# Mutating a nanobody against the protein Q9W197

The target is the protein with UniProt accession Q9W197.

Target sequence: RLRLQDIPALTQDHCRMRDPAEVERIINEFVIGGPERMQIVSDFDYTITKQRTEDGGAVPSSFGIFNACQSLPENFKAETDKLYHKYRPIEIDPHMPIAEKVQYMIEWWTKSGELTSGFPFDQSEIDQIASKYTHALRDRTHEFFADLQRLGIPTLVFSAGLGNSVVSVLRQANVLHPNVKVVSNFLQFRDGLLDGFQQPMIHTFNKNETVLNETSEYYDLVHTRDHIIVMGDSIGDADMASGVPASSHIMKIGFLFDHVEANMKKYMDTFDIVLVDDQTMDVPRTLLSLIEKQHKLNLE

Starting nanobody, numbered sequentially rather than by an antibody scheme: EVQLVESGGGLVQPGGSLRLSCAASGFTISSNYYIGWVRRAPGKGEELVAYIYPSGGSTYYADSVKGRFTISADISKNTAYLQMNSLRVEDTAVYYCARGYPVHYYSWGFDYWGQGTLVTVSS

Predicted starting complex, target first:
Amino acid sequence: RLRLQDIPALTQDHCRMRDPAEVERIINEFVIGGPERMQIVSDFDYTITKQRTEDGGAVPSSFGIFNACQSLPENFKAETDKLYHKYRPIEIDPHMPIAEKVQYMIEWWTKSGELTSGFPFDQSEIDQIASKYTHALRDRTHEFFADLQRLGIPTLVFSAGLGNSVVSVLRQANVLHPNVKVVSNFLQFRDGLLDGFQQPMIHTFNKNETVLNETSEYYDLVHTRDHIIVMGDSIGDADMASGVPASSHIMKIGFLFDHVEANMKKYMDTFDIVLVDDQTMDVPRTLLSLIEKQHKLNLE
Amino acid sequence: EVQLVESGGGLVQPGGSLRLSCAASGFTISSNYYIGWVRRAPGKGEELVAYIYPSGGSTYYADSVKGRFTISADISKNTAYLQMNSLRVEDTAVYYCARGYPVHYYSWGFDYWGQGTLVTVSS
Repeated sequence: RLRLQDIPALTQDHCRMRDPAEVERIINEFVIGGPERMQIVSDFDYTITKQRTEDGGAVPSSFGIFNACQSLPENFKAETDKLYHKYRPIEIDPHMPIAEKVQYMIEWWTKSGELTSGFPFDQSEIDQIASKYTHALRDRTHEFFADLQRLGIPTLVFSAGLGNSVVSVLRQANVLHPNVKVVSNFLQFRDGLLDGFQQPMIHTFNKNETVLNETSEYYDLVHTRDHIIVMGDSIGDADMASGVPASSHIMKIGFLFDHVEANMKKYMDTFDIVLVDDQTMDVPRTLLSLIEKQHKLNLE
Repeated sequence: EVQLVESGGGLVQPGGSLRLSCAASGFTISSNYYIGWVRRAPGKGEELVAYIYPSGGSTYYADSVKGRFTISADISKNTAYLQMNSLRVEDTAVYYCARGYPVHYYSWGFDYWGQGTLVTVSS
């Protein structure tokens, strides 16, 4: 039985836990089950990508990569900025009921689709822009995904952003292995022209079993994998694996970068492990190493 | 219909070389598909040997073949290749070409497979 005090990566000051005994318990369940019971569910933007580059520059979101393409209409950025300023405050409003917010998220997505319609678009521009950010993934992301592939662990990249950008960044970074699937919003084309986004819409408040039930082959593929690591950078990411059986063991890892002091309590209440100002994959990698090595030792 | 047809297998001595081909039809390999080679040796399970995203050239190799095998694609011929150098007896297997897609799959990993081509490495 592993003890947290013997796992250096988990005892660092920036690694926070509301309930260390529960984290220890879940780790030991993962070790008992081994790699064959594991699955990963991760957000993309600011979870697999960094918050900041090494020189302090901004890392664009998956929609930000798309918005940087030159073949977009001249007023496209201005119009998308208008939508952002209208709807983003609603999205983050702490007092509005979620059911009401969902109506506005549908409105936002619908209007964004209308702006993203009726013109030709060269999808290779996304690859060109994305190529600039393959080095803006968290440190040791390449090693993390290589380990997941080697161990045969199914990995879902679940993003409310733009899937075309997500796929492009991951592929060009050489981490989009056959065990990795992307569920996100994708551009739709009709007669060679952009025609908004493919259904169904994924937004902050349905990034969970609601969307995944519509892609039910995912759960059929992973139904024996009841040991889950969830990784995210926002409170809404914590529910990405809510459709699994109640008997499942879920480790929720939250990356906290902005407004740390103000957000600490809410993140600690939501995630099992909160990583403050951590731009690496070192904690997830440590968990994989323990699962593989200690499980193998137990079978001996 | 989607088809993958392997060729280039055969008998070769240790240290020799072979080049496997995977001719694709029913889809264009230049899309976001990945094309992989999976081998099955007698009495063993499947091993993912290598894969390539032909659109962009991203590649992967199993540790057992790194430095010896090279995967490539010729989009104009809609064909992927596995150049196998410095072959060893333990490389003896049936080699399958397979296709996958990282989004909205009915199956995890690979969705279409070729018939396989036998590679025998023997002195």

All structures and effects on binding here are computed, not measured, and reflect how a structure prediction model judges the interface.

## 1. Val103 to Ser, His104 to Lys

In the binder's CDR3 loop, Val103 rests against target Phe186, while His104 grazes Phe186 and Glu217. The variant is predicted to bind more weakly than its parent, the starting design, and is dropped.

Ser103 makes a backbone hydrogen bond to target Lys181, and Lys104 meets target Val183. Lost packing on Phe186 may outweigh these gains, but neither mutation is tested alone.

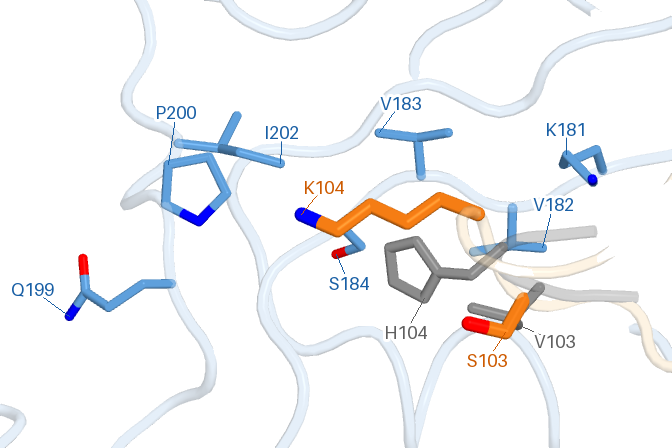
Val103 to Ser and His104 to Lys, with old side chains gray, new ones orange, and target residues including Lys181 and Val183 blue. The close-ups each come from a single predicted structure, whose polar contacts are dashed; the text follows the consensus of the predictions, so the two can differ.

## 2. Gly100 to Asp, Tyr101 to Ser, Val103 to Ser

Within CDR3, Gly100 has no stable contact, the Tyr101 backbone bonds to target Lys181, and Val103 touches target Phe186. The result is a large predicted loss, so the parent stays.

The nanobody can no longer be placed with confidence. Replacing a flexible glycine with a charged residue might distort the loop, though no contacts confirm this.

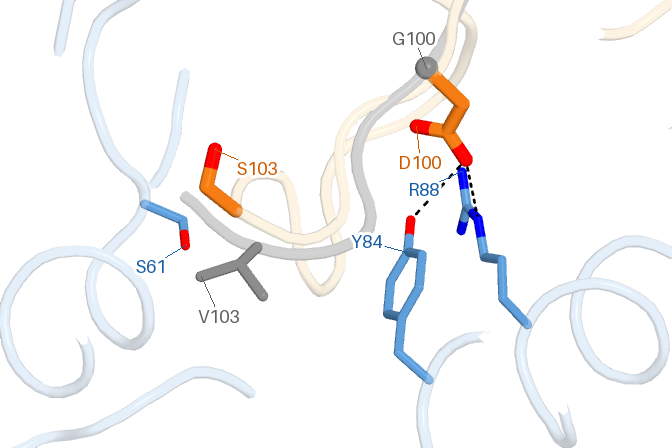
Gly100 to Asp and Val103 to Ser, with the parent overlaid on the new pose near target Ser61, Tyr84 and Arg88.

## 3. Ser58 to Gln, Tyr105 to Trp, Tyr106 to Lys

Ser58, in the binder's CDR2, hydrogen-bonds to target Asn174 and the Arg171 backbone. Both CDR3 tyrosines only brush target Glu217. This variant is predicted to bind much more tightly and becomes the parent.

Gln58 bonds to Arg171 and lies against both Arg171 and Gln172 on a target helix, while Trp105 and Lys106 make only glancing contact. The longer polar side chain at 58 is a plausible contributor, although its effect is not isolated.

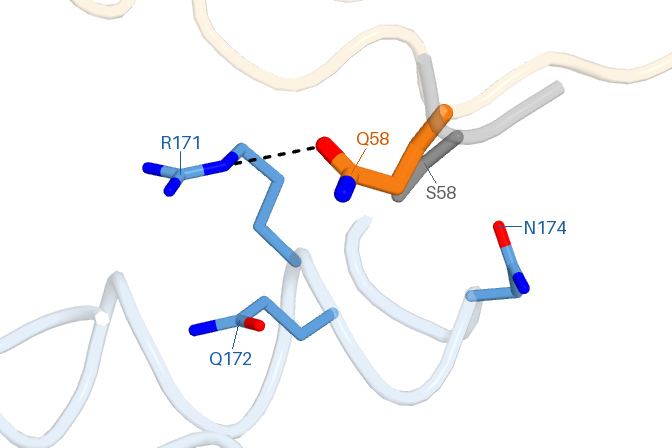
Ser58 to Gln beside target Arg171, Gln172 and Asn174.

## 4. Tyr51 to Ser, Pro102 to Phe, Trp108 to Lys, Gly109 to Phe

Binder Tyr51 engages target His177 and Pro178. Pro102 touches target Leu176 and pairs backbones with Val182, as Gly109 does with Pro178. Trp108 covers a target patch including Pro154, Leu156, Lys181 and Leu221. The predicted effect is strongly negative, and the variant is discarded.

No reliable binding arrangement emerges. Removing aromatic packing while adding bulk where the backbones meet probably spoils the fit, but the blame cannot be divided.

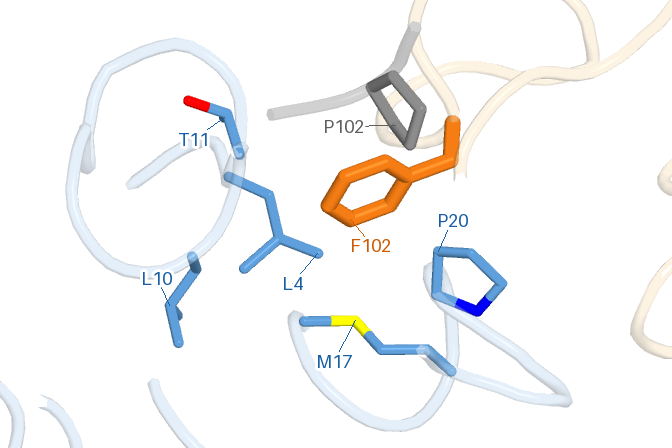
Pro102 to Phe, with the parent overlaid on the new pose near target Leu4, Leu10 and Met17.

## 5. Gln58 to Tyr, Tyr101 to Ile, Pro102 to Gln

Binder Gln58 contacts target Arg171 and Gln172, while the Tyr101 and Pro102 backbones bond to the target strand at Lys181 and Val182. These mutations are expected to reduce affinity sharply and are not kept.

The modelled placement is again uncertain. This variant and the previous one both replace Pro102, whose rigid ring may hold CDR3 in shape for strand pairing, but both carry other mutations too.

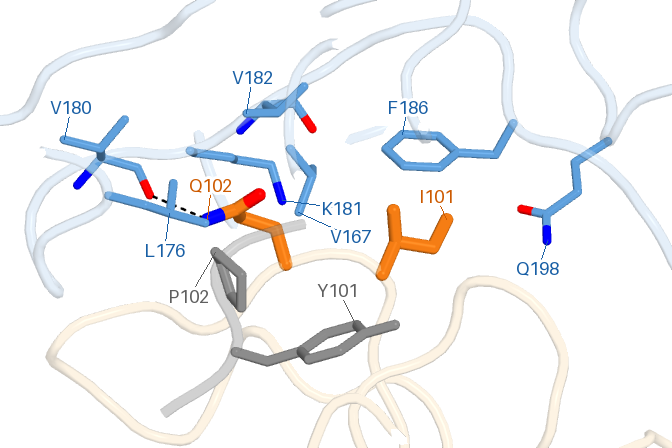
Tyr101 to Ile and Pro102 to Gln near target Leu176, Lys181 and Val182.

## 6. Gln58 to Asn, Tyr101 to Ser, Val103 to Ser, Trp105 to Tyr, Lys106 to Tyr

In the parent, Gln58 engages target Arg171 and Gln172, Tyr101 bonds to Lys181, and Val103 touches Phe186. Trp105 and Lys106 skim target Glu217. A slight predicted gain makes this variant the new parent.

Asn58 bonds to target Asn174 and to Arg171, including its backbone. Ser101 and Ser103 preserve their predecessors' contacts. Tyr105 packs against target Val183 and Leu212, and Tyr106 pairs backbones with Glu217 and Tyr218. Elsewhere, binder Pro102 gains target Val167, while His104 loses Val182 and Val183, a trade that may explain the small benefit.

Both serines also appear in variant 2, which casts suspicion on Asp100 there, although position 58 differs as well.

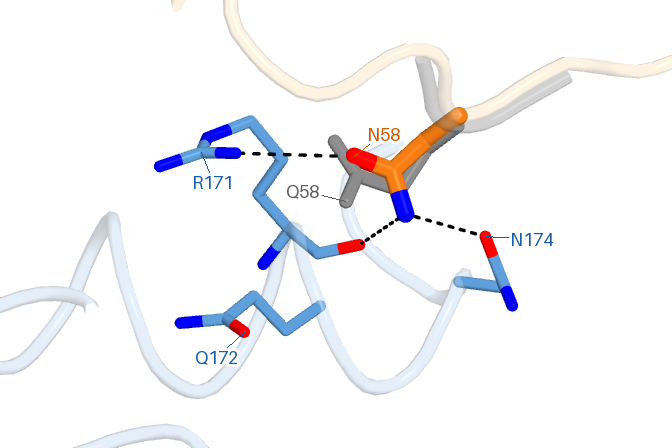
Gln58 to Asn beside target Arg171, Gln172 and Asn174.

## 7. Ser31 to Arg, Asn58 to Ser

Ser31, in CDR1, has no lasting target contact, whereas binder Asn58 bonds to target Arg171 and Asn174. The variant is predicted to bind far more weakly, and the parent is retained.

Ser58 keeps only the bond to the Arg171 backbone, and Arg31 finds no steady partner. Serine is probably too short to replace the amide's interactions.

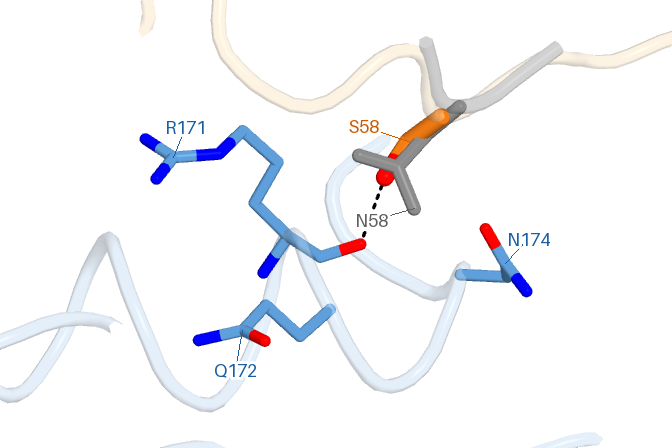
Asn58 to Ser beside target Arg171, Gln172 and Asn174.

## 8. Asn58 to Ser, Tyr105 to Phe

Binder Asn58 holds target Arg171 and Asn174, and Tyr105 lies against target Val183 and Leu212. The predicted effect is negative, so neither mutation is carried forward.

Phe105 meets target Lys181, Val183 and Thr215, while Ser58 again keeps only its bond to the target backbone. Two losses sharing Ser58 suggest that the amide matters. Their different sizes may reflect a cost of Arg31 or some compensation by Phe105.

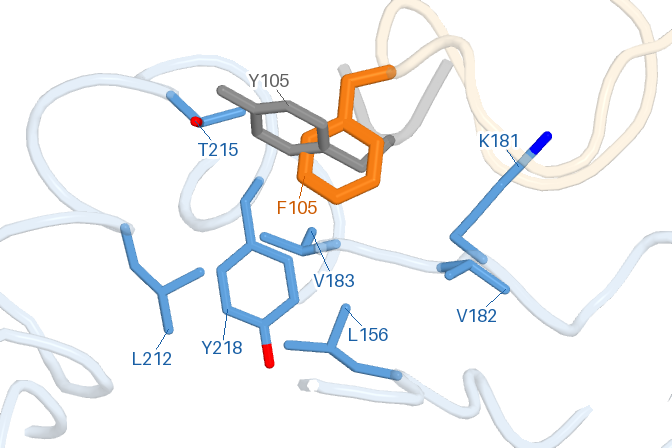
Tyr105 to Phe among target Lys181, Val183, Leu212 and Thr215.

## 9. Ser31 to Pro, Tyr60 to Trp

Binder Ser31 lacks a steady partner, and Tyr60 in CDR2 leans on target Gln149. The pair is expected to enhance affinity, and this variant takes over as parent.

Trp60 keeps the packing and adds a hydrogen bond to Gln149, plausibly because indole offers both a broad face and an NH donor. Pro31 makes no stable contact, though it could help by stiffening CDR1. In this model, binder Tyr105 also lacks steady contact, and Asn58 engages only target Arg171.

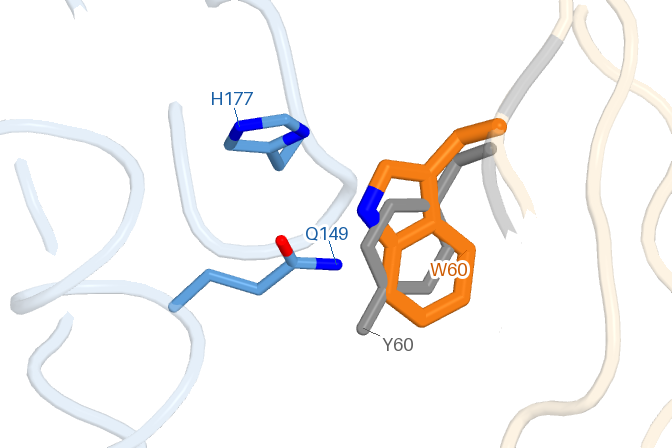
Tyr60 to Trp beside target Gln149 and His177.

## 10. Asn32 to Tyr, Gly56 to Ser, Tyr105 to Trp

The parent's Asn32 and Tyr105 have no consistent contacts, and Gly56 grazes target Arg171. The outcome is a predicted loss, leaving the parent in place.

Trp105 settles against target Lys181, Val183, Leu212, Thr215 and Tyr218, while Tyr32 and Ser56 hardly reach the target. Binder Asn58 loses its hydrogen bond and packing with Arg171, which may cost more than the tryptophan supplies.

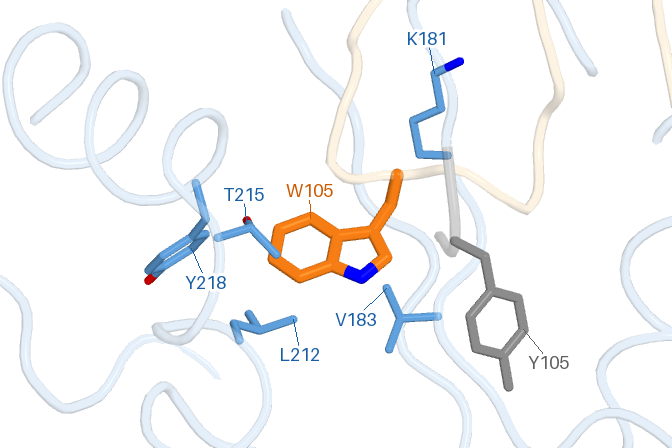
Tyr105 to Trp, with the parent overlaid on the new pose near target Val183, Leu212 and Tyr218.

## 11. Asn58 to Gln, Tyr105 to Trp

Binder Asn58 bonds to and rests on target Arg171, while Tyr105 has no firm contact. Predicted binding is essentially unchanged, and the parent stays.

Gln58 keeps the Arg171 interactions and adds target Gln172, suggesting that either amide suits this helix. Trp105 again covers the patch around target Val183, but binder Trp108 loses Lys181 and Leu221. The two rings may be trading contacts rather than adding them.

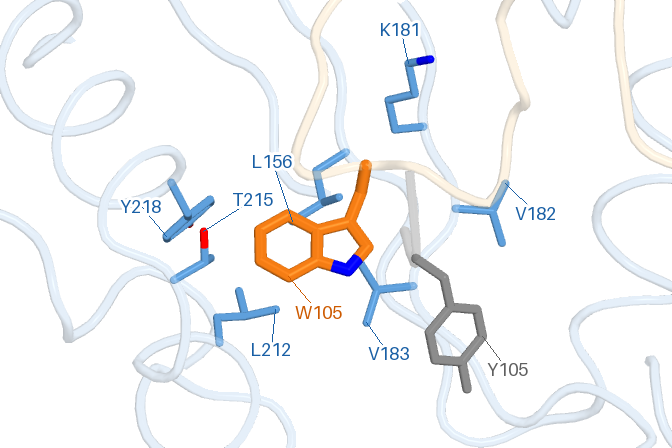
Tyr105 to Trp, with the parent overlaid on the new pose near target Lys181, Val183 and Tyr218.

## 12. Tyr34 to Pro, Tyr106 to Glu

Tyr34, in CDR1, sits against target Pro178, and binder Tyr106 lightly touches target Glu217. Affinity is expected to fall steeply, so the variant is set aside.

Pro34 has no stable contact, and Glu106 only brushes target Leu221. Binder Asn58 loses its bond to Arg171 and Trp60 leaves Gln149, despite some new contacts elsewhere. Proline removes an aromatic face and may distort the backbone, while Glu106 could be repelled by Glu217.

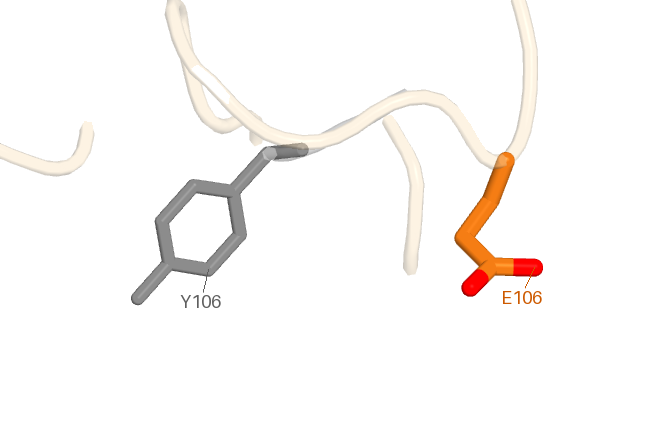
Tyr106 to Glu, with the parent overlaid on the new pose and no target residue close enough to draw.

## 13. Ser103 to Val, Tyr105 to Trp

Binder Ser103 touches target Phe186, and Tyr105 has no settled partner. The predicted effect is neutral, and the parent is kept.

Val103 maintains the Phe186 contact. Trp105 spreads over target Leu156, Lys181, Val183, Thr215 and Tyr218 and makes a backbone hydrogen bond to Ser216. However, binder Leu48 and Phe110 lose target Pro178, possibly cancelling the benefit.

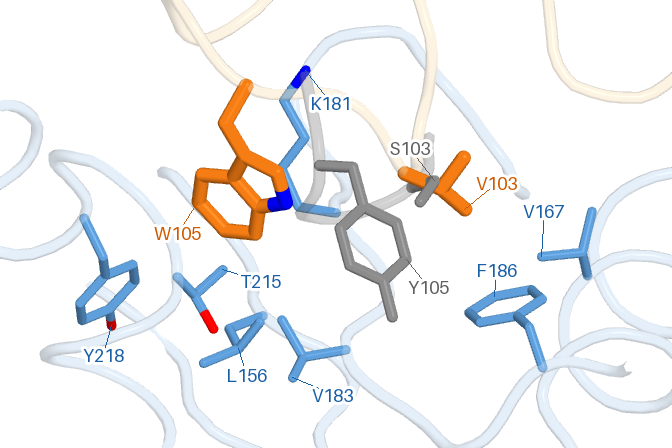
Ser103 to Val and Tyr105 to Trp, with the parent overlaid on the new pose near target Val183, Phe186 and Tyr218.

## 14. Gly56 to Ser

Gly56, in CDR2, makes only faint contact with target Arg171. The variant is predicted to bind about as tightly as the parent and is not adopted.

Ser56 remains peripheral. Binder Tyr106 gains target Leu212 and Asn213, while Leu48 loses Pro178 and Asn58 loses Arg171. These shifts may balance, and they caution against blaming variant 10's result solely on Arg171.

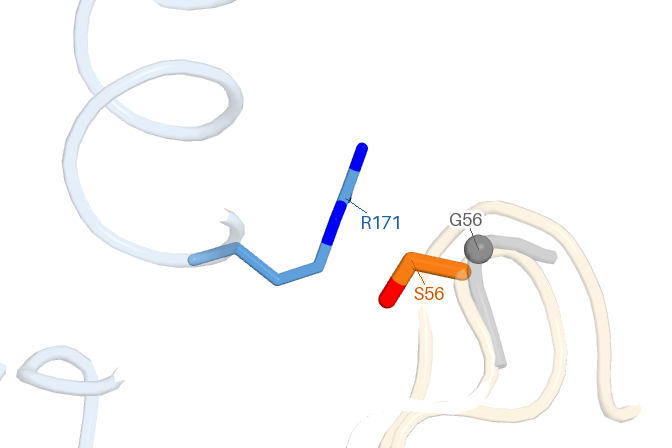
Gly56 to Ser beside target Arg171.

## The best design and what the target wants

Variant 9 is best overall and is predicted to bind far more tightly than the start, with a confidently modelled interface. It carries Ser31 to Pro, Ser58 to Asn, Tyr60 to Trp, Tyr101 to Ser and Val103 to Ser.

Final sequence: EVQLVESGGGLVQPGGSLRLSCAASGFTISPNYYIGWVRRAPGKGEELVAYIYPSGGNTWYADSVKGRFTISADISKNTAYLQMNSLRVEDTAVYYCARGSPSHYYSWGFDYWGQGTLVTVSS

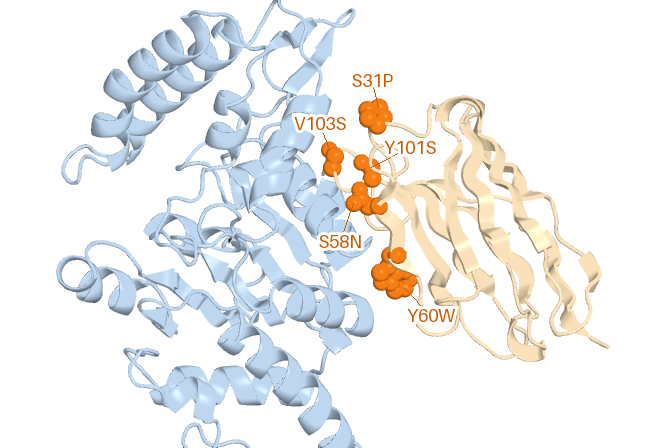
The final complex, with the target pale blue, the binder pale orange, and side chains that differ from the start as orange spheres.

The predictions favor a binder that surrounds target Pro178 with aromatic and hydrophobic side chains, here Tyr34, Leu48, Tyr51 and Phe110, with Tyr53 nearby on target Arg171 and Leu176. In CDR3, they favor keeping Pro102 and Gly109 for backbone pairing and Trp108 for broad packing. In CDR2, they favor an amide, Asn or Gln, at 58 facing target Arg171, and Trp60 against target Gln149, although Trp60 is tested only alongside Pro31.

Binder position 101 bonds through its backbone and accepts Tyr or Ser, while 103 can take Val or Ser. Extra tryptophan packing at 105 brings no net predicted gain in the variants of the best design. The predictions argue against shortening 58 to Ser and, on evidence from combined mutations only, against putting a charge at 100, replacing Pro102 or Gly109, or removing the aromatic rings at 34, 51 and 108.